Reading a nanobody's interface with ribosomal protein bS6

The surface this nanobody covers is a stretch of beta strands and neighbouring loops, where aromatic and aliphatic side chains lie among charged ones. It belongs to the small ribosomal subunit protein bS6 from an unclassified Candidatus Omnitrophota bacterium.

Target sequence: MKTENYEAMFIIKPDLEAGEKKKAIDLISDAITKDGGSIKDSAEWGKHRLAYKIKRFNDGLYILTHFNMPKDKVDKIKKIYNLNENILKTLIIIDENVTPSPQKTI

Starting nanobody: QVQLVESGGSLVQPGGSLRLSCAASGRTFSIQVMGWFRQAPGKEREFVAAILVRYGLPNYADSAKGRFTLSRDNTKNTVYLQMNSLKPDDTAVYYCAAKNSGSRQFGESDFDYWGQGTQVTVSS

Modelled complex:
């Protein structure tokens, strides 16, 4: 199977306690790595207003992640994320930036 | 390489408004964050605002919140800093900055590319 580079914006509930926030972030990365992917970087961009209300929230915590993954596994992780109550929205696109990634810490 | 060119710096009276622009050229597809720093005489360069370019999501320093608005032009690799209710304390050289990383780290060393600066002076 061919792998591809992806960029994802994850929006999680903005009011999670630290433990639940960690679980949501860990689930995001674990779903990718368990199916043969690798995380290039992942960073919280912060809390921002949603374009429309999702699950009664007007705001969300935005997390930007870049990863590589087998193309045939992306639909599987989308389903995992859609079922998680704390993940409000997932946007995954092909990452067309093919230059070497900077090695910066989050 | 990426080059950043600022424009719009001027002399303005207290309470006035000014719009700065920054145009990026070169390998701009790799830029994930663009933003602004400023340096007043005798002070260190300080973060003002940054925007995650693809998603249009801005973050502001406390000194900028409520008065400054950072926006982007999706078609031209250009960001704008609209500065309202200007005060003498806003007097500084304003620098455009950009980085390839999407991290929310806004230290001077976290940015990869810098413009030459544009002077903003707020004085009666």
């Amino acid at each position: 199977m061919k792998t591809e580079n992806y960029e994802a914006m994850f929006i999680i509930k903005p009011d999670l306690e630290a433990g639940e926030k960690k679980k949501a972030i860990d689930l995001i990365s674990d779903a990718i790595t368990k199916d043969g992917g690798s995380i290039k970087d992942s960073a919280e961009w912060g809390k921002h207003r949603l374009a429309y209300k999702i699950k009664r929230f007007n705001d969300g915590l935005y997390i930007l992640t870049h990863f590589n993954m087998p193309k045939d596994k992306v639909d599987k992780i989308k389903k995992i994320y859609n079922l998680n109550e704390n993940i409000l929205k997932t946007l995954i696109i092909i990452d067309e930036n093919v230059t070497p990634s900077p090695q910066k810490t989050i | 390489q990426v080059q950043l060119v600022e424009s719009g710096g001027s002399l303005v009276q207290p309470g006035g408004s000014l719009r700065l622009s920054c145009a990026a050229s070169g390998r701009t597809f790799s830029i994930q964050v663009m933003g602004w720093f400023r340096q007043a005489p005798g002070k260190e360069r300080e973060f003002v605002a940054a925007i995650l370019v693809r998603y249009g999501l801005p973050n502001y320093a406390d000194s900028a919140k409520g008065r400054f608005t950072l926006s982007r032009d999706n078609t031209k690799n250009t960001v704008y800093l609209q500065m309202n209710s200007l005060k003498p304390d806003d007097t500084a050289v304003y620098y455009c900055a950009a980085k390839n990383s999407g991290s929310r780290q806004f230290g001077e060393s976290d940015f990869d590319y810098w413009g030459q600066g544009t002077q903003v002076t707020v004085s009666s």

Every structure and binding effect here is predicted by computer, and none is measured in a laboratory. Residues are numbered sequentially along each chain, with no antibody numbering scheme. Mutations are always in the binder, mainly in its binding loops, CDR1 to CDR3. Each candidate is made from and compared with the template, the best design so far.

The first candidate carries R54Y and D112Y. Binder Arg54, in CDR2, forms a salt bridge with target Glu7 and rests against Ile93, while Asp112, in CDR3, has no lasting contact. Would you regret ordering it?

Prediction: Probably, as binding gets worse. Tyr112 reaches target Pro102, but Tyr54 holds nothing steadily. Losing the charge pair with Glu7 is a likely cost.

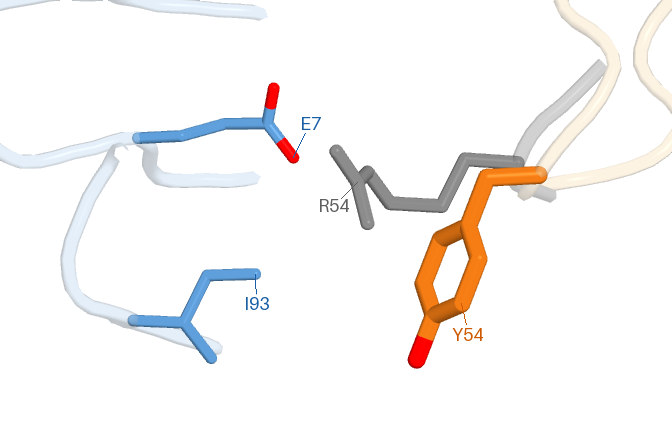
R54Y near target Glu7 and Ile93, with the old side chain gray, the new one orange and target residues blue. These views use one predicted model apiece and draw its polar contacts as dashes; the text counts only contacts that most of the models share.

A50P changes a CDR2 alanine that just brushes target Trp45. True or false: it makes the nanobody a weaker binder.

Prediction: True, it becomes weaker. Pro50 has no stable contact, and binder Asn59 loses its hydrogen bond to the backbone of Trp45. Proline, which lacks a backbone NH, may disturb the base of the loop.

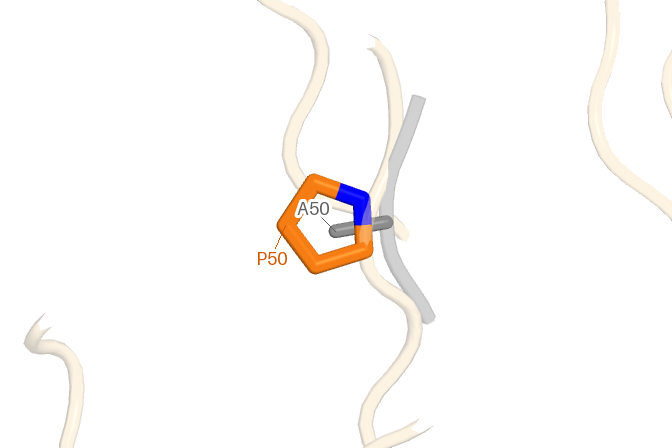
A50P, with no target residue close enough to draw.

I51V and Y55R both fall in CDR2. Ile51 grazes target Trp45, while Tyr55 hydrogen-bonds to target Glu7 and lies against it and Met9. How does the pair change binding?

Prediction: It erodes binding severely. No reliable bound arrangement emerges, so there are no new contacts to read. Removing the well-connected tyrosine seems more suspect than trimming the isoleucine.

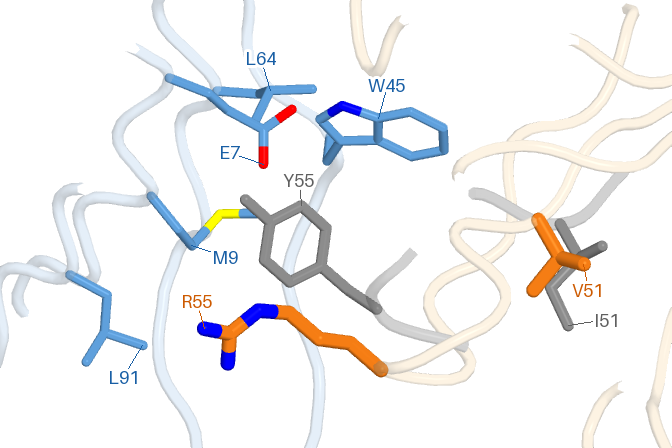
Y55R and I51V with target Glu7, Met9 and Trp45.

F29Q in CDR1 comes with P58H in CDR2. Phe29 only skims target Asn97, and Pro58 target His48. Relative to the template, would they be expected to raise or lower binding?

Prediction: Neither, as binding stays about the same, and the template is kept. Both new residues remain marginal. Binder Asn59 again loses its bond to target Trp45, so that bond appears dispensable here.

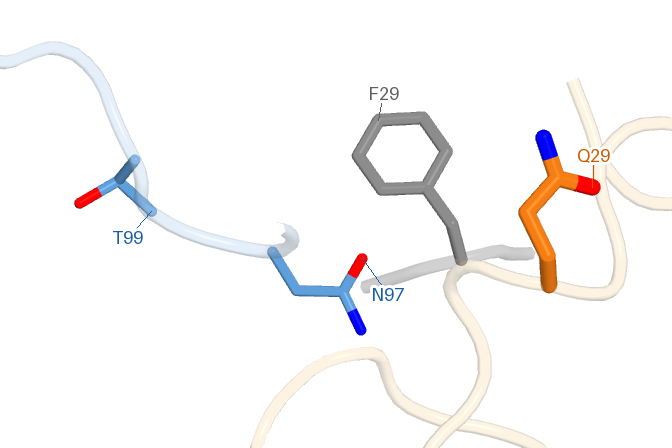
F29Q near target Asn97 and Thr99.

L57A shortens a CDR2 leucine that nestles against target Trp45, His48 and Tyr62 and makes a backbone hydrogen bond with Trp45. Does this favor binding or disfavor it?

Prediction: It disfavors it. Ala57 keeps only the contact with His48. A methyl group is probably too small to fill the space among these rings.

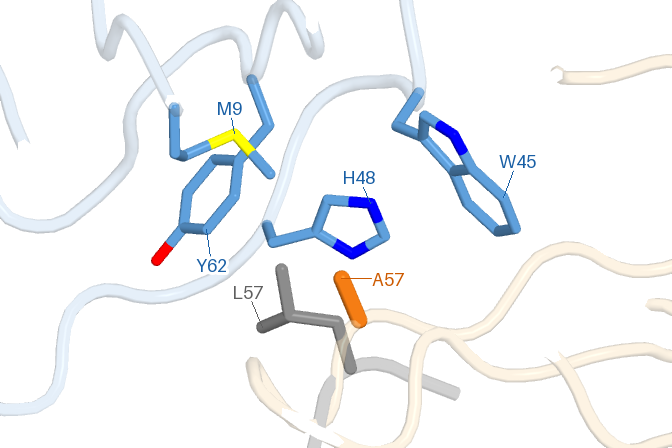
L57A with target Trp45, His48 and Tyr62.

Q32K and Q105K introduce lysines. Gln32, in CDR1, lightly touches target Glu7 and His66, and Gln105, in CDR3, has no regular partner. What do they do to affinity?

Prediction: They raise it, and this candidate becomes the template. Lys32 forms salt bridges with target Glu7 and Asp95 and leans on His66, although binder Asn59 loses its bond to Trp45. Lys105 makes no steady contact, so matching the acidic patch with Lys32 is the likelier explanation.

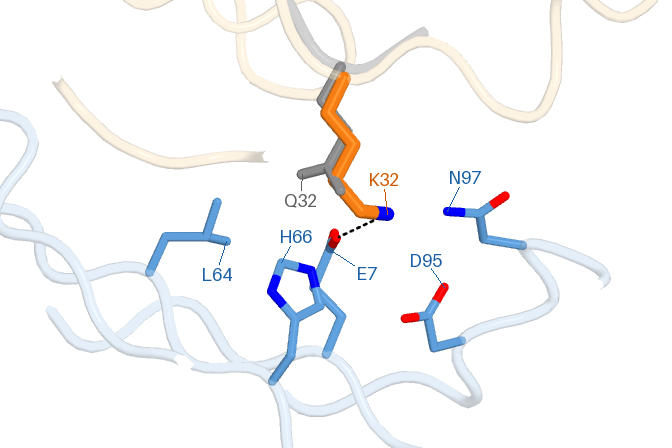
Q32K with target Glu7, His66 and Asp95.

Next come P58A and F106R. Pro58 sits at the fringe of target His48, and Phe106, in CDR3, lies against target Trp45. Would this be an order to regret?

Prediction: Not really, since binding is about unchanged, and the template stays. Ala58 remains peripheral and Arg106 finds no partner. Either the phenylalanine contributes little or the two mutations offset each other.

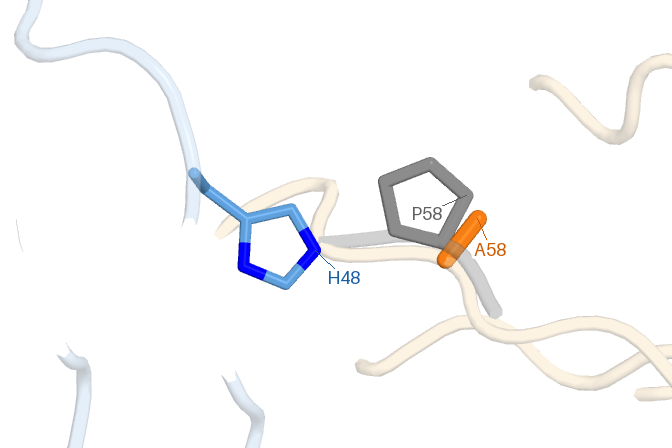
P58A beside target His48.

G102P and R104P put prolines into CDR3. Gly102 hydrogen-bonds through its backbone to target Trp45, and Arg104 rests on that same residue. True or false: the nanobody becomes a weaker binder.

Prediction: False, it becomes stronger, and both prolines join the template. Pro102 keeps the hydrogen bond and adds packing against target Leu64 and His66, while Pro104 meets Ala43 and Trp45. Binder Lys32 leaves His66. The rings plausibly add nonpolar contact and stiffen the loop in a suitable shape, though their shares cannot be separated.

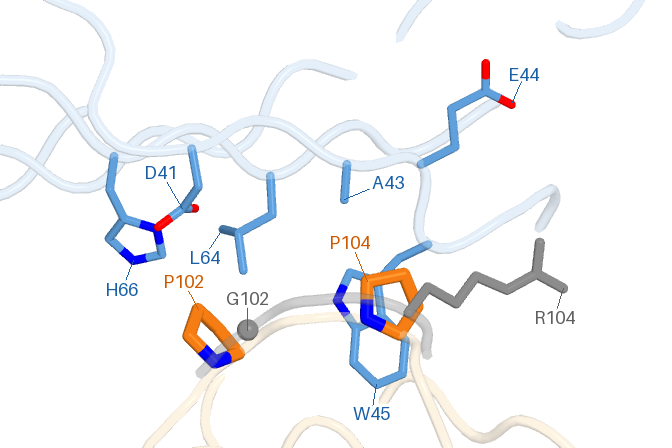
G102P and R104P with target Ala43, Trp45, Leu64 and His66.

L57F is paired with F106Y. Leu57 fits against target Trp45, His48 and Tyr62, and Phe106 against Trp45. Briefly, how does binding change?

Prediction: It deteriorates sharply. Phe57 keeps the leucine's partners and adds target Met9, but Tyr106 only grazes Trp45 and binder Asn59 stops resting on it. The larger ring at 57 may crowd its neighbours despite touching more of the target.

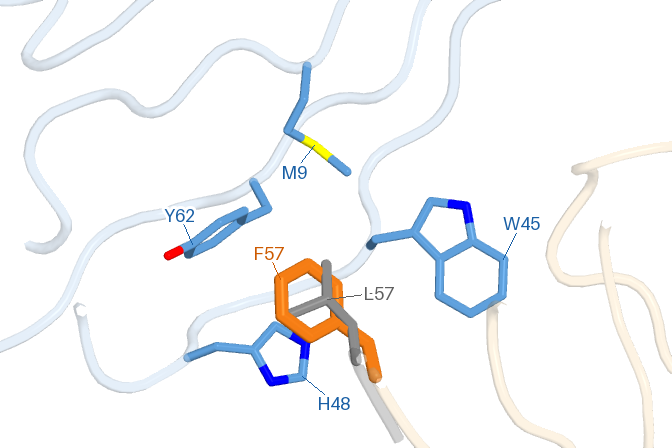
L57F with target Met9, Trp45, His48 and Tyr62.

R54S and P104L replace the arginine that meets target Glu7 and Ile93 and the proline that meets target Ala43 and Trp45. Should binding rise or fall against the template?

Prediction: It falls a long way. The binder shifts, Ser54 scarcely reaches Glu7, and Leu104 lies against target Glu44 and Trp45. Binder Pro102 loses its hydrogen bond to Trp45. The missing salt bridge and a looser CDR3 could both contribute.

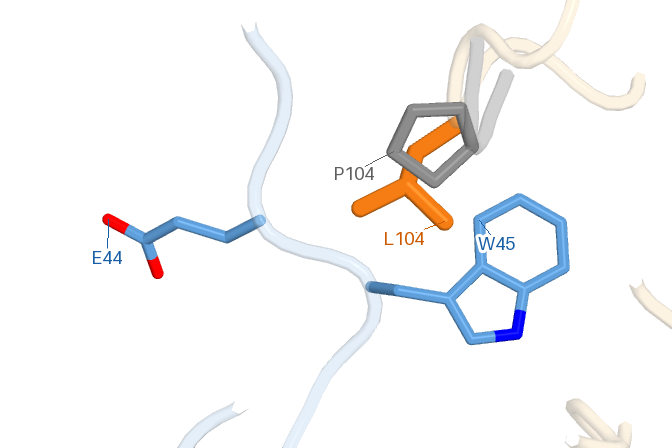
P104L with target Glu44 and Trp45, the old binder overlaid on the new pose.

F29S now accompanies L57F. Phe29 is in faint contact with target Asn97, and Leu57 sits among target Trp45, His48 and Tyr62. Is binding favored or disfavored?

Prediction: It is strongly disfavored. Ser29 stays marginal, Phe57 trades Trp45 for target Met9, and binder Pro102 loses target Leu64. L57F has now fared badly with different partners, which suggests a poor fit without proving it.

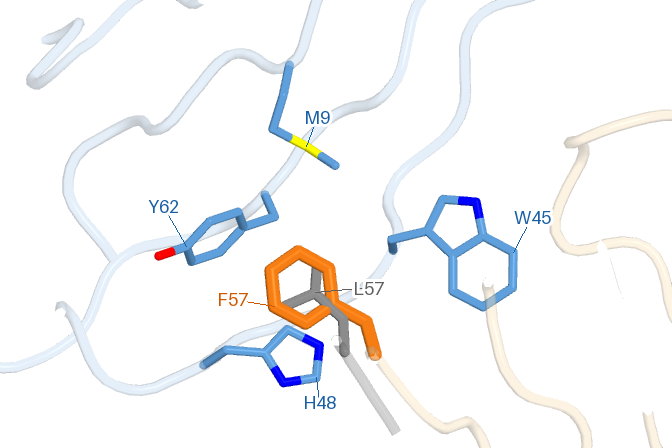
L57F amid target Met9, Trp45, His48 and Tyr62.

Y55G removes the side chain that hydrogen-bonds to target Glu7 and, in this template, lies against Glu7, Met9 and Leu64. What happens to affinity?

Prediction: It drops steeply. Gly55 makes no lasting contact, and a new hydrogen bond from binder Arg54 to the backbone of Glu7 does not compensate. Tyrosine probably suits this spot by offering a ring to the nonpolar residues and a hydroxyl to the acid.

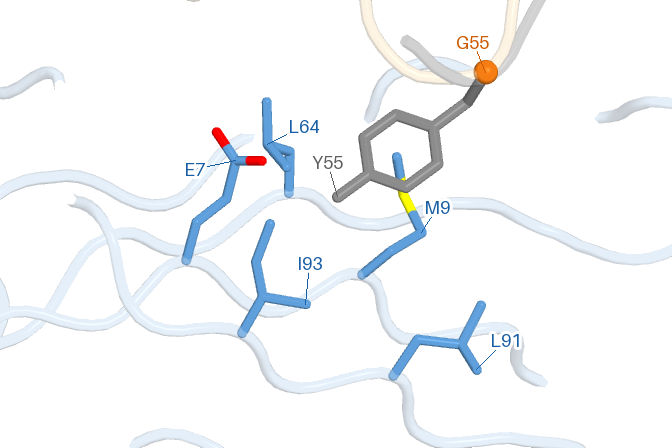
Y55G with target Glu7, Met9 and Leu64.

L52F enlarges a CDR2 leucine touching target Trp45 and Leu64. With it, P102G restores glycine in place of the proline that bonds to Trp45 and contacts target Leu64 and His66. Might you regret ordering this one?

Prediction: Very likely, as binding gets much worse. Phe52 adds target Met9, but binder Tyr55 loses Leu64, and Gly102 keeps only the backbone hydrogen bond. Crowding at 52 and lost packing at 102 are both plausible causes.

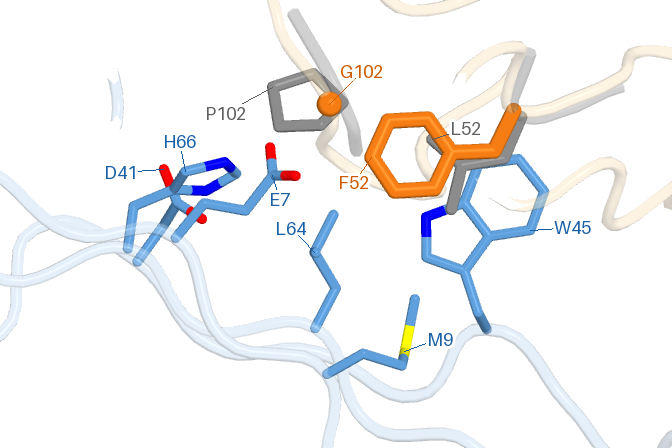
L52F and P102G with target Met9, Trp45, Leu64 and His66.

L57N and P104L alter the leucine beside target Trp45, His48 and Tyr62 and the proline beside target Ala43 and Trp45. True or false: the result is a weaker binder.

Prediction: True, and by a wide margin. Asn57 makes a backbone hydrogen bond with Trp45 but no longer packs against it. Leu104 adds target Leu64, and binder Asn59 bonds to Trp45 and His48, while binder Pro102 again loses its hydrogen bond. The new polar contacts apparently cannot replace the fit of the original residues.

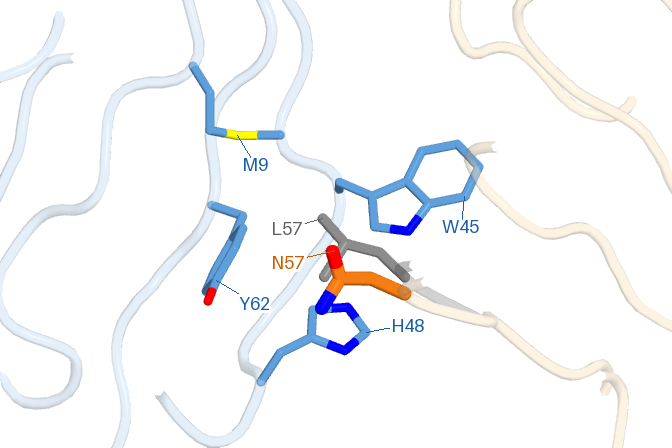
L57N with target Trp45, His48 and Tyr62.

L52W and P102F bring in large aromatics. Leu52 touches target Trp45 and Leu64, while Pro102 bonds to Trp45 and touches Leu64 and His66. In short, what becomes of binding?

Prediction: It suffers greatly. Trp52 adds target Met9, and Phe102 reaches target Glu7 but gives up the hydrogen bond. Binder Leu57 and Asn59 gain bonds to Trp45, yet binder Tyr55 loses Glu7 and Leu64 and meets Leu91 instead. The added bulk seems to push the tyrosine out of place.

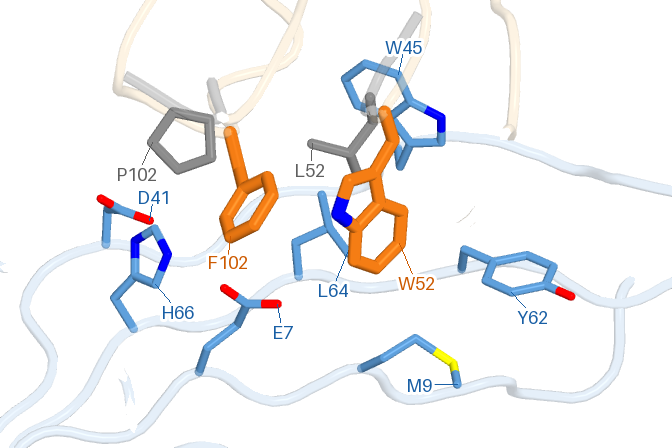
P102F and L52W with target Glu7, Met9, Trp45, Leu64 and His66.

P58A returns on its own, replacing a proline that hardly touches target His48. Would you expect higher or lower binding than the template's?

Prediction: Higher, and Ala58 is carried into the template. The alanine is still peripheral, but neighbouring Asn59 now hydrogen-bonds to target His48 and the backbone of Trp45. Binder Lys32 loses its salt bridges to Glu7 and Asp95. Removing proline may let CDR2 settle more comfortably, an indirect benefit perhaps masked earlier by F106R or the different template.

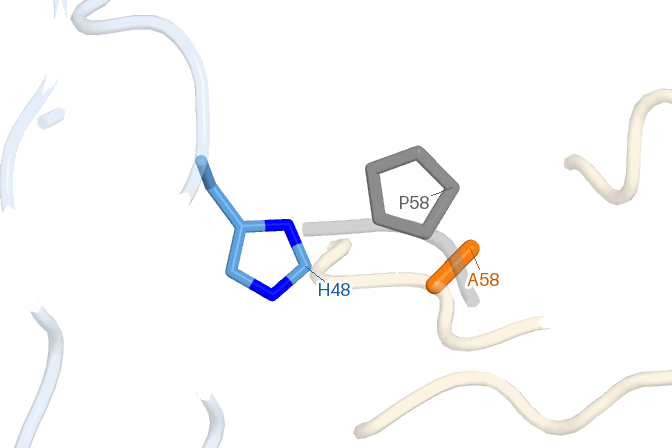
P58A next to target His48.

L52M comes with R54Q. Leu52 rests on target Trp45. Arg54 pairs with target Glu7, lies against Ile93, and now also hydrogen-bonds to Ser101 and the backbone of Lys104 in the target's tail. Do the mutations favor binding or disfavor it?

Prediction: They disfavor it heavily. Met52 touches Trp45 and Leu64, binder Tyr55 loses Leu64, and Gln54 merely skims Glu7 and Ile93. Glutamine lacks arginine's charge and reach, which probably accounts for much of the loss.

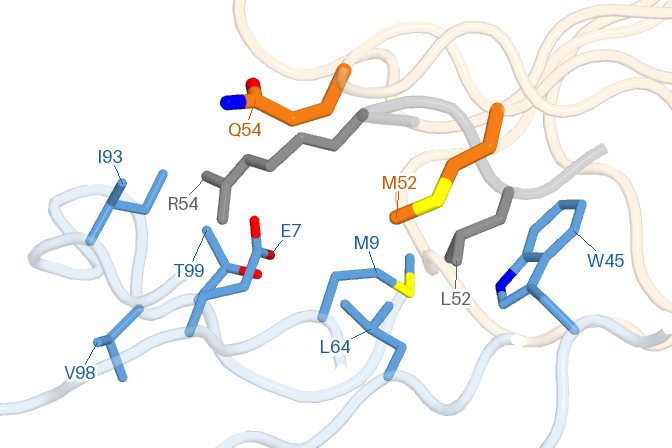
R54Q and L52M with target Glu7, Trp45, Leu64 and Ile93.

V53P changes a CDR2 valine that brushes target Pro100, and P104R restores arginine where proline meets target Ala43 and Trp45. What is the effect on affinity?

Prediction: It is far lower. The binder moves, Pro53 has no steady partner, and Arg104 keeps only Trp45. Binder Lys32 regains its salt bridges, but binder Phe29 loses target Val98, Leu57 slips off Trp45, and Asn59 loses its bond there. Either mutation could be reshaping a loop.

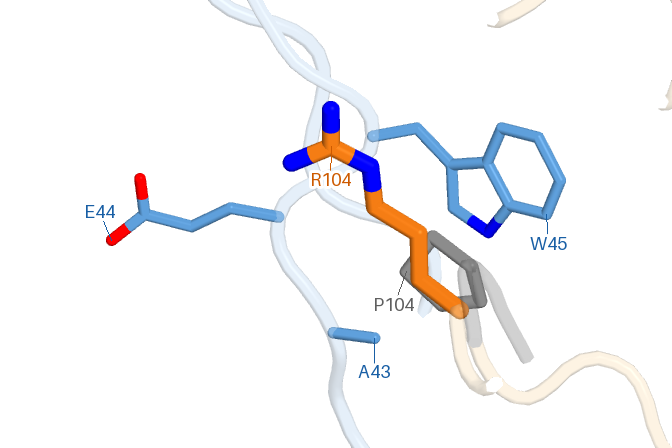
P104R with target Ala43, Glu44 and Trp45.

T28R and L57E add charges. Thr28, in CDR1, grazes target Pro100, and Leu57 lies against target Trp45, His48 and Tyr62. Would you regret this order?

Prediction: Most likely, since binding is much worse. Arg28 finds no partner, and Glu57 hydrogen-bonds to His48 and Trp45 but loses its packing against the latter. The binder shifts, restoring the Lys32 salt bridges while its Phe29 leaves target Val98 and its Pro102 loses the bond to Trp45. Burying an acid among aromatic rings is probably costly.

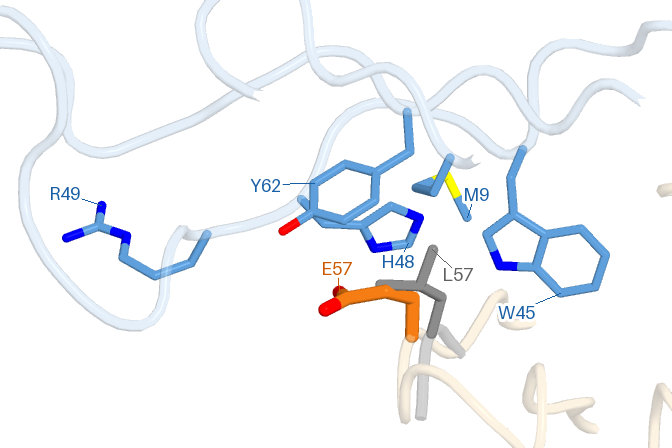
L57E with target Trp45, His48 and Tyr62.

The best design overall carries Q32K, P58A, G102P, R104P and Q105K. It is predicted to bind far better than the starting nanobody, with a confidently modelled interface.

Final nanobody: QVQLVESGGSLVQPGGSLRLSCAASGRTFSIKVMGWFRQAPGKEREFVAAILVRYGLANYADSAKGRFTLSRDNTKNTVYLQMNSLKPDDTAVYYCAAKNSPSPKFGESDFDYWGQGTQVTVSS

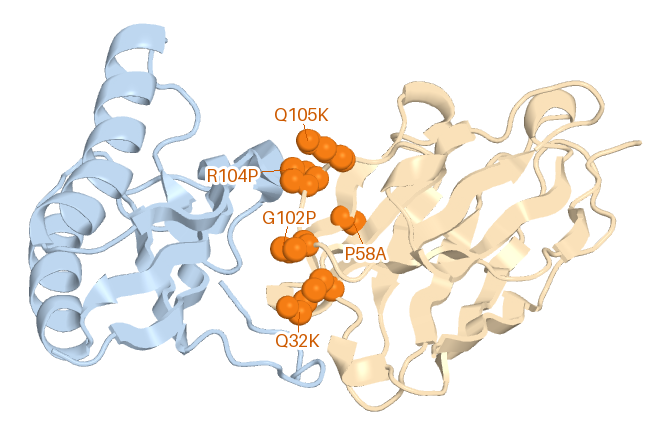
The final complex, with the target pale blue, the binder pale orange and side chains that differ from the start as orange spheres.

The predictions favor a binder that surrounds target Trp45 with close-fitting nonpolar groups, supplied here by Val33, Leu52, Leu57, Pro102, Pro104 and Phe106. Leucine appears best suited to position 57, where smaller, aromatic, polar and acidic replacements all fare worse, although only alanine is tested alone. In CDR3, the predictions favor the proline pair, which also covers target Ala43, Leu64 and His66.

Around target Glu7, they favor a long, positive arginine at binder position 54 and tyrosine at 55, for its hydrogen bond and its packing against Met9 and Leu64. Both also reach the target's tail, as does binder Phe29. Alanine at 58 seems to help binder Asn59 reach Trp45 and His48. Lys32 arrives with a predicted gain, but its salt bridges are absent from the final model.

The predictions argue against removing Arg54 or Tyr55, undoing the CDR3 prolines, or putting proline at 50. With less certainty, they also discourage proline at 53 and extra bulk at 52, 57 or 102. On this surface, added contacts seldom appear to pay when they disturb the fit around target Trp45 and Glu7.